# Designing a minibinder against a bacterial oxidoreductase

The target is a bacterial oxidoreductase-family protein with an NAD-binding Rossmann fold.

Target sequence: MPLTRRHFINKSSSALGLAALSVTLPSGKLFADHHQNSGKNIGIALVGLGSYAMGELAPGLRKTSHCHLSGLVTGTPSKKERYGRQYEIGDEHIYDYDTYDRIAHDPAIDAVYVVLPNSMHAEYSIRAAEAGKHVICEKPMAVSVEECQKMIDACKANGVTLNIGYRLHHDPYHDVFRKLAAEQPHGPAKFVQTEFAFRTGNPDQWRLKRALAGGGAMMDVGIYCIQAARYTTAEEPVAVTAREYKTDPVKFAEVDETIVWEMEFPSGAVAACNTSYNYRAERLHVGYRDDNFEAELSPAYIYRNLKGRVGSEPLDFGNPPQQSLHMDAIAQSINSGVPLTTTGEEGMQDMRIIEAIYRSIANNGARTPINT

Starting binder: MSKKKHLELYAEILYDKLYKEMEKYVKKGGYKGDLKEAIRESMKFTLTALTGGDKELKKKAEELVEKYVKKVK

Structure prediction before any mutation:
Amino acid sequence: MPLTRRHFINKSSSALGLAALSVTLPSGKLFADHHQNSGKNIGIALVGLGSYAMGELAPGLRKTSHCHLSGLVTGTPSKKERYGRQYEIGDEHIYDYDTYDRIAHDPAIDAVYVVLPNSMHAEYSIRAAEAGKHVICEKPMAVSVEECQKMIDACKANGVTLNIGYRLHHDPYHDVFRKLAAEQPHGPAKFVQTEFAFRTGNPDQWRLKRALAGGGAMMDVGIYCIQAARYTTAEEPVAVTAREYKTDPVKFAEVDETIVWEMEFPSGAVAACNTSYNYRAERLHVGYRDDNFEAELSPAYIYRNLKGRVGSEPLDFGNPPQQSLHMDAIAQSINSGVPLTTTGEEGMQDMRIIEAIYRSIANNGARTPINT
Amino acid sequence: MSKKKHLELYAEILYDKLYKEMEKYVKKGGYKGDLKEAIRESMKFTLTALTGGDKELKKKAEELVEKYVKKVK
């Protein structure tokens, strides 16, 4: 019976009153005790069904309270069958890249989460915005500042939200560092040392192809170091100095293997960073002006099992589900109209910094101003 | 630092983060919902996730949620 479908045409629900919904319920406690969620449960379609989408995002959507997996977009027919069955997504909510724009007519999909190779981020985000769908897009936001601006403009023009997959904005370990930067109980940060590197296995993967990735380790995981330097200082960098190093020029013929860089901030704070596809490193360390105070995370950026300390005090927030927390926050943001910090502008700023890093590398490691 | 103390620390951080942004939008007229309930829902989800299913920590998380919700006007 369709009585459980409370059909709320947005304005007509609020304007015409809810006489059909105001069918007198018994004055029992059952209704009041169980109706504490505000707003709509947001249907999210995953666009691109690779390892991250199906290993972290889809399972994460089973843990959320304000959103759910409602659609799939894939160019791979076997993934349609496999994941449609696994997640109980009907064929009418599964699309390929040729039928993608038909999501405009699918009321089960409120938002898309673009989890494609980097070069495809802008196109599929813009097409979703034009289809009237809210957009979540994985980092890096796009492969150029120009593409980032186009994504921002498209979402604004279509009245939809844009959030970038910066899951660590919703992570308690990193929130402690943001609080230290905001309140400065030990003065401002003076020096940030951070690295994110892992050894890639498959030499044929899209991440090693410039046309699909737009860059190497810097685009994929170095961006985490950029993010952390920005929020641990609570500043934007004014210049970078960067060098690239390759020990396997065949495997990394098209994209960077290892980048070492510095970021200068207006206060005089400096971040010293590295990233690589050919070794393992993962840490964040901040030295503060006062009290001989320092704080660190190692590992800093992984999905689970982060470890760290603030001064001599160990941090242990366990394993909060970062992706679930972020996606639920996005759903609440869509319903409330209150933006998160994971905006398109946040993603575009990282791309400005990455472009400056690549310019410094192309200019023999010259100190390179960041265009703001 | 104990697990309960971590939960207390993050409840404060999370409340400050949520309240400052949401209150700003309420004052501008950009948010029409129940601010207390929005903060309760966000804090409850996040703090409960930190408990890892531990019953004593879940009780503490519930206490912390209501402690901070009472501060909301």

Every structure, gain, loss and unchanged result here is computed rather than measured.

## Trial 1

Problem: What does His6Asn + Tyr10Lys, in the binder's first helix, do to the starting baseline?

Solution: The modelled interface deteriorates sharply. Originally, His6 hydrogen-bonds to the target backbone at Pro314 and Asp316, while Tyr10 lies against target Pro172 and Phe317 and hydrogen-bonds to Asp175. The variant cannot be placed reliably, perhaps because both rings are gone.

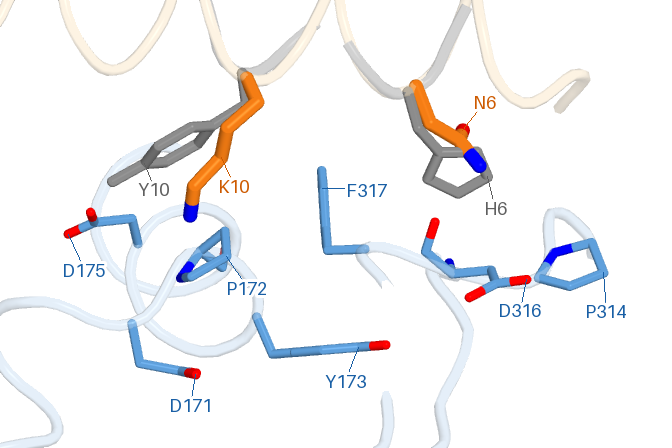
His6Asn + Tyr10Lys overlaid on the earlier pose, with old side chains gray, new ones orange and target residues, including Asp175 and Phe317, blue. Each close-up shows one of several predicted models, with close polar atoms joined by dashes; only those that persist from model to model count as bonds in the text.

## Trial 2

Problem: How does Glu37Gln + Leu50Gln, in the second helix, fare?

Solution: It ranks far lower. Binder position 37 has no lasting contact either way, but Leu50 rests on target Pro172 and Pro320, which glutamine only grazes. A polar amide probably suits this nonpolar patch poorly.

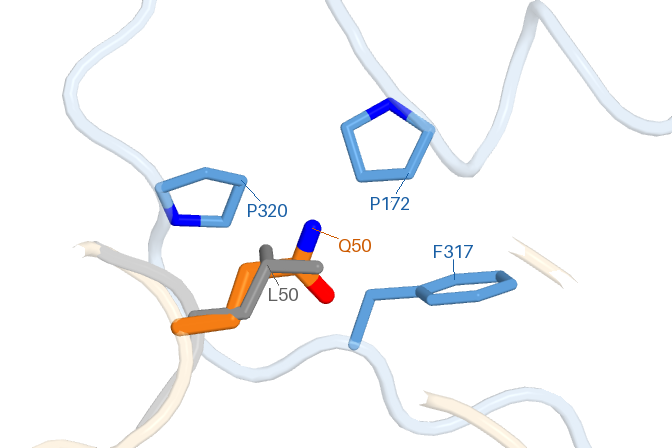
Leu50Gln beside target Pro172, Phe317 and Pro320.

## Trial 3

Problem: What follows from Lys17Glu + Gly30Pro, in the first helix and the loop?

Solution: The pair is predicted to be strongly deleterious. Lys17 forms a salt bridge with target Asp175 and bonds to the His169 backbone; Gly30 has no steady partner. Charge reversal or a stiffened loop could matter, but without a trustworthy pose the cause stays open.

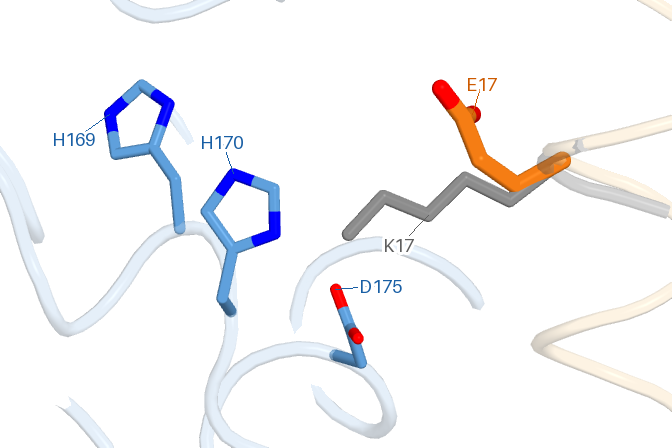
Lys17Glu overlaid on the earlier pose near target His169 and Asp175.

## Trial 4

Problem: How does the first helix respond to Ile13Trp + Asp16Tyr?

Solution: A much weaker binder is expected, with no dependable pose. Ile13 fits against target Asp175, Val176 and Lys179, where tryptophan may be too bulky. Removing Asp16's charge near the similarly negative target Glu183 does not rescue the pair.

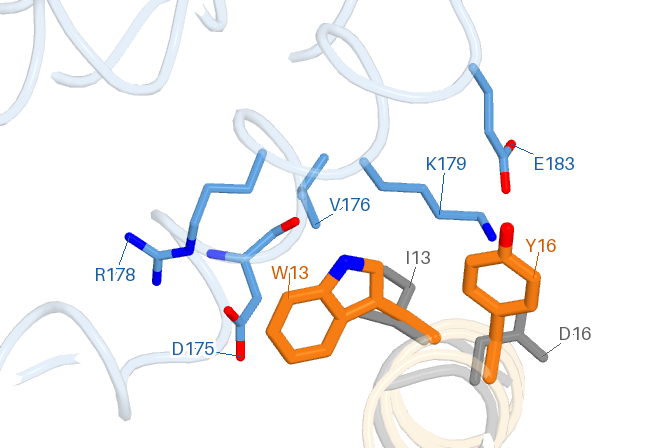
Ile13Trp + Asp16Tyr overlaid on the earlier pose near target Val176, Lys179 and Glu183.

## Trial 5

Problem: What happens with Ile13His + Leu50Trp, one swap per helix?

Solution: The design ranks far lower, and its placement is uncertain. Both swaps replace branched hydrocarbons that nestle against the target with rings. Poor shape matching is plausible, though neither swap can be blamed alone.

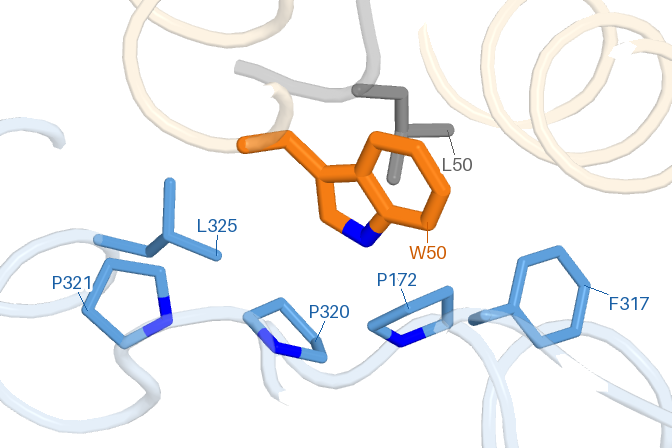
Leu50Trp near target Pro172, Phe317 and Pro320.

## Trial 6

Problem: What is the effect of Lys3Asn + Tyr31Leu, in the first helix and the loop?

Solution: The modelled interface improves, making this the baseline. Asn3 gives up a salt bridge to target Asp316, and Leu31 only brushes target Ser336 and Val338. However, binder Lys32 gains a backbone-to-backbone hydrogen bond with target Ser336, suggesting that the loop settles more favorably.

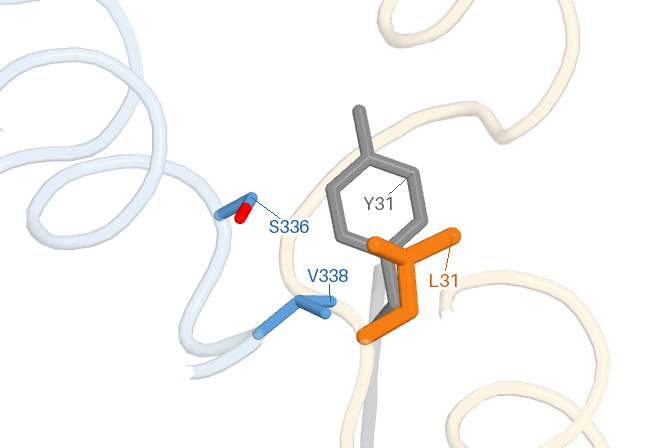
Tyr31Leu beside target Ser336 and Val338.

## Trial 7

Problem: How does Tyr25Arg + Leu31Asn, around the end of the first helix, compare?

Solution: It is expected to reduce affinity greatly. Tyr25 covers target Val338 and Pro339, whereas arginine leaves the proline and Asn31 disengages. The binder shifts and Lys32 loses its bond to target Ser336. This region appears to prefer less polar partners.

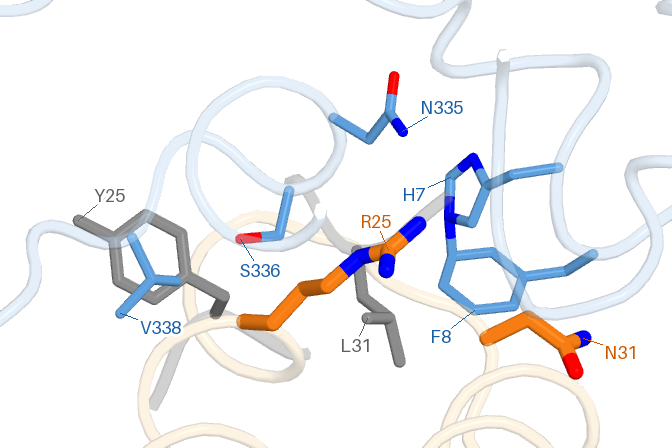
Tyr25Arg + Leu31Asn near target Ser336 and Val338, with the old binder overlaid on the new pose.

## Trial 8

Problem: What does Glu21Gln + Gly33Met do in the first helix and the loop?

Solution: It ranks higher and becomes the baseline. Met33 leans on target Ser336, where glycine offered no side chain, while Gln21 only skims target Val338 and Thr341. The added packing may explain the gain, although the swaps are not tested separately.

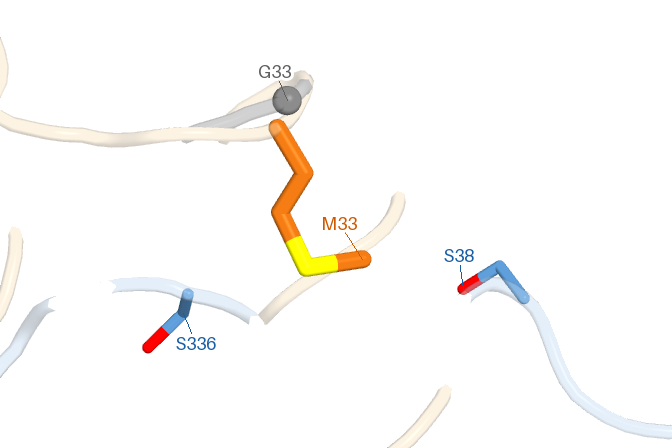
Gly33Met beside target Ser38 and Ser336.

## Trial 9

Problem: What comes of Tyr10Phe + Glu41Ser, spanning both helices?

Solution: The pair is predicted to be deleterious. Phe10 keeps the ring packing but cannot hydrogen-bond to target Asp175. Ser41 still bonds to target His66 and adds Gln332 as the pose shifts. The missing tyrosine hydroxyl is a plausible cost.

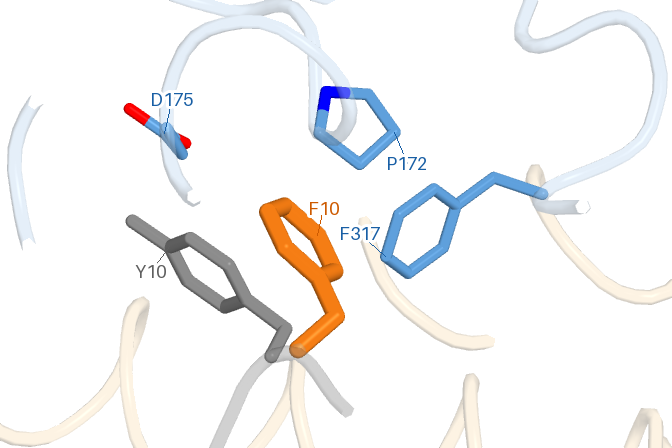
Tyr10Phe beside target Pro172, Asp175 and Phe317.

## Trial 10

Problem: Where does His6Asn + Glu41Tyr rank?

Solution: It ranks lower. Asn6 retains the backbone bond to target Asp316 but loses the one to Pro314, along with packing against Leu315. Tyr41 forfeits the hydrogen bond to target His66. Either loss could contribute.

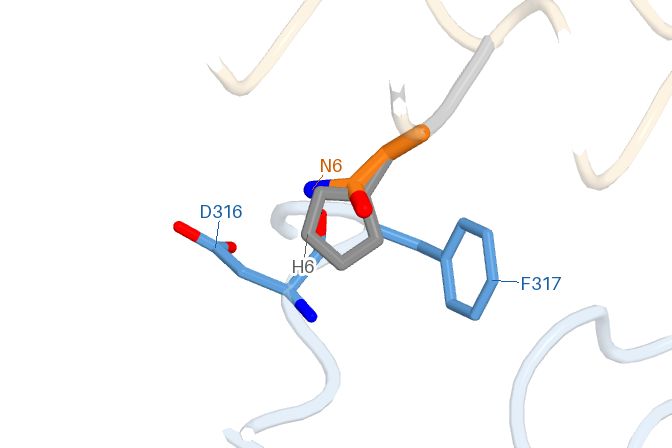
His6Asn near target Asp316 and Phe317, with the old binder overlaid on the new pose.

## Trial 11

Problem: How does Asn3Lys + Gly30Glu, a reversion and a loop swap, turn out?

Solution: It is predicted to be beneficial, and both swaps join the baseline. Before and after, position 3 only grazes target Asp316 and position 30 only grazes target Ser336. The pose moves, but the contacts do not explain the gain.

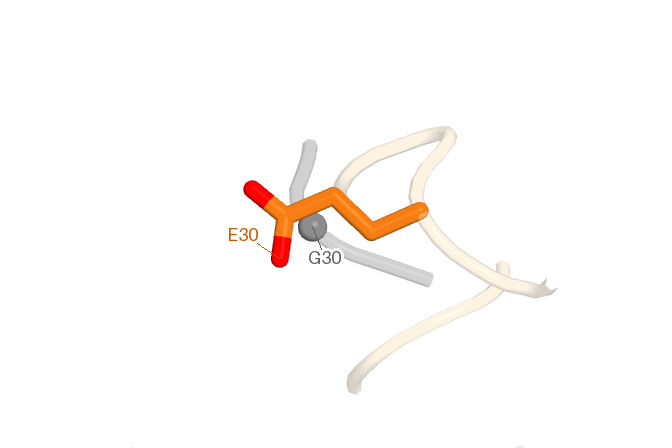
Gly30Glu, with no target residue near enough to draw.

## Trial 12

Problem: What does Glu12Asn + Tyr25Leu do along the first helix?

Solution: The modelled interface deteriorates. Asn12 gains a hydrogen bond to target Lys179, and Leu25 still meets target Val338 and Pro339 in a shifted pose. The contacts give no clear reason, though tyrosine's broad ring may cover that surface better.

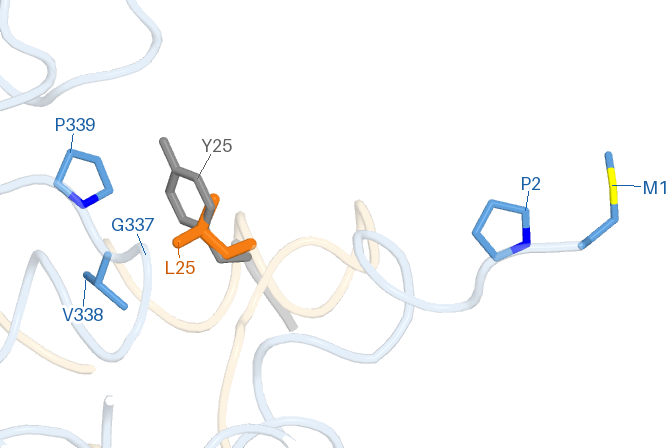
Tyr25Leu beside target Gly337, Val338 and Pro339.

## Trial 13

Problem: What is the result of Tyr10Lys + Glu41Leu?

Solution: It is expected to be a far weaker binder, and no credible pose emerges. The swaps remove the ring lying on target Pro172 and Phe317 and the carboxylate bonding to target His66. Both Lys10 variants fare badly, which suggests that the ring matters.

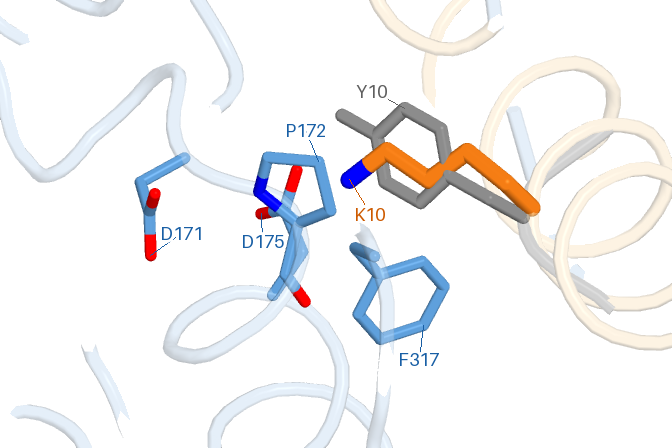
Tyr10Lys overlaid on the earlier pose near target Pro172, Asp175 and Phe317.

## Trial 14

Problem: How does the second helix take Glu37Arg + Leu50Phe?

Solution: The pair is expected to reduce affinity. Position 37 remains peripheral, while Phe50 trades target Pro172 and Pro320 for Phe317. The binder shifts, and His6 and Tyr10 lose their bonds to target Pro314 and Asp175, respectively. The larger side chain may displace the first helix.

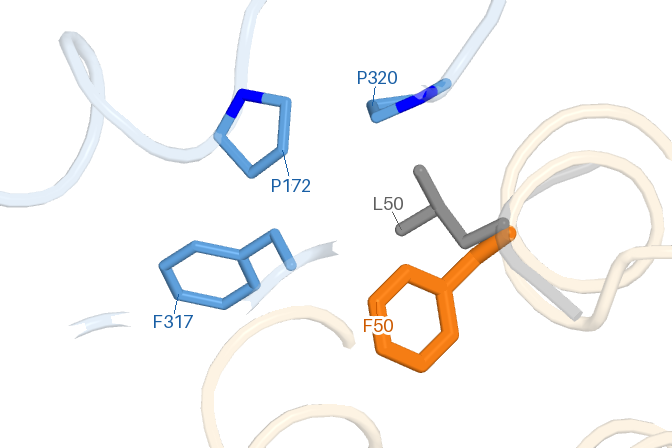
Leu50Phe beside target Pro172, Phe317 and Pro320.

## Trial 15

Problem: What does Ile13Val + Phe45Tyr, one swap per helix, produce?

Solution: The design ranks lower. The shorter Val13 no longer reaches target Val176. Tyr45 hydrogen-bonds to the backbone of target Lys63 but loses packing there and at Ser324. In the shifted pose, new polar contacts apparently cannot offset the looser fit.

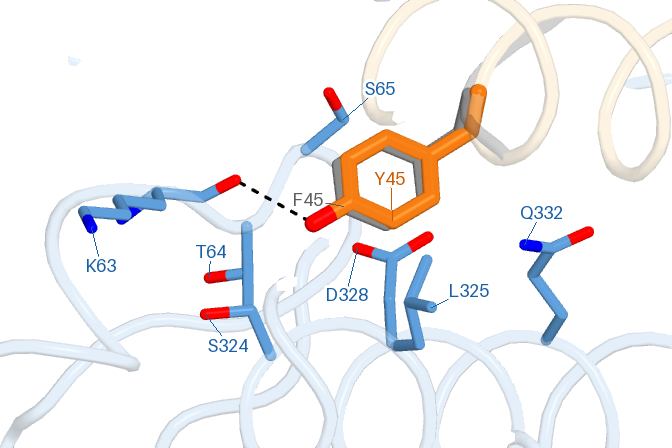
Phe45Tyr among target Lys63, Thr64, Ser324 and Leu325.

## Trial 16

Problem: What do the charge reversals Lys17Glu + Lys44Glu do?

Solution: They are predicted to be roughly neutral, so the baseline stays. Glu17 replaces the salt bridge to target Asp175 with a like-charge pairing, and position 44 remains without a steady contact. A shift in pose may accommodate this. The result hints that Gly30Pro mattered in trial 3, although that baseline differed.

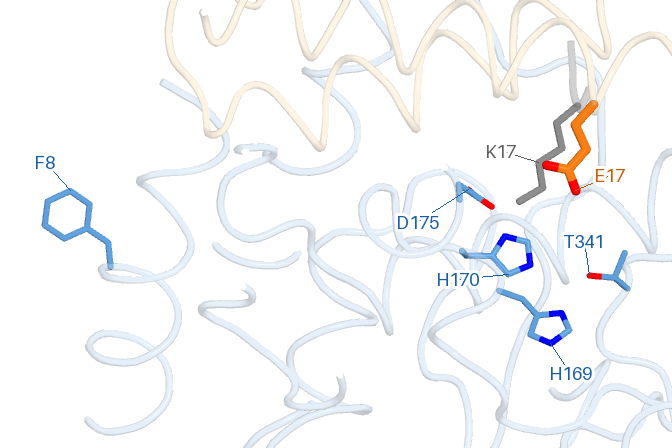
Lys17Glu near target His169, His170 and Asp175.

## What this target wants

The best design carries Glu21Gln + Gly30Glu + Tyr31Leu + Gly33Met. It ranks far higher than the start and has a confidently predicted interface.

Final binder: MSKKKHLELYAEILYDKLYKQMEKYVKKGELKMDLKEAIRESMKFTLTALTGGDKELKKKAEELVEKYVKKVK

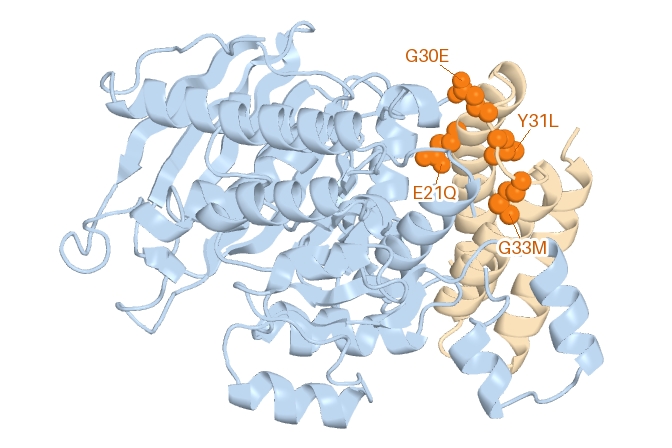
The final complex, with the target pale blue, the binder pale orange and side chains that differ from the start as orange spheres.

On the binder's first helix, the predictions favor His6 for bonding to the target backbone, Tyr10 for both ring and hydroxyl, Ile13 against target Val176, and Tyr25 over target Val338 and Pro339. Lys17's salt bridge appears dispensable. In the loop, they favor nonpolar Leu31 and Met33 flanking Lys32's backbone bond to target Ser336. On the second helix, they favor Glu41 toward target His66, Phe45 between target Thr64 and Leu325, and a medium-sized hydrophobic Leu50 against target Pro172 and Pro320.

They disfavor lysine at binder position 10, rings at 13 or 50, polar replacements at 31 or 50, and trading close packing for an extra hydrogen bond. Because every swap comes paired with another, these individual preferences remain inferences.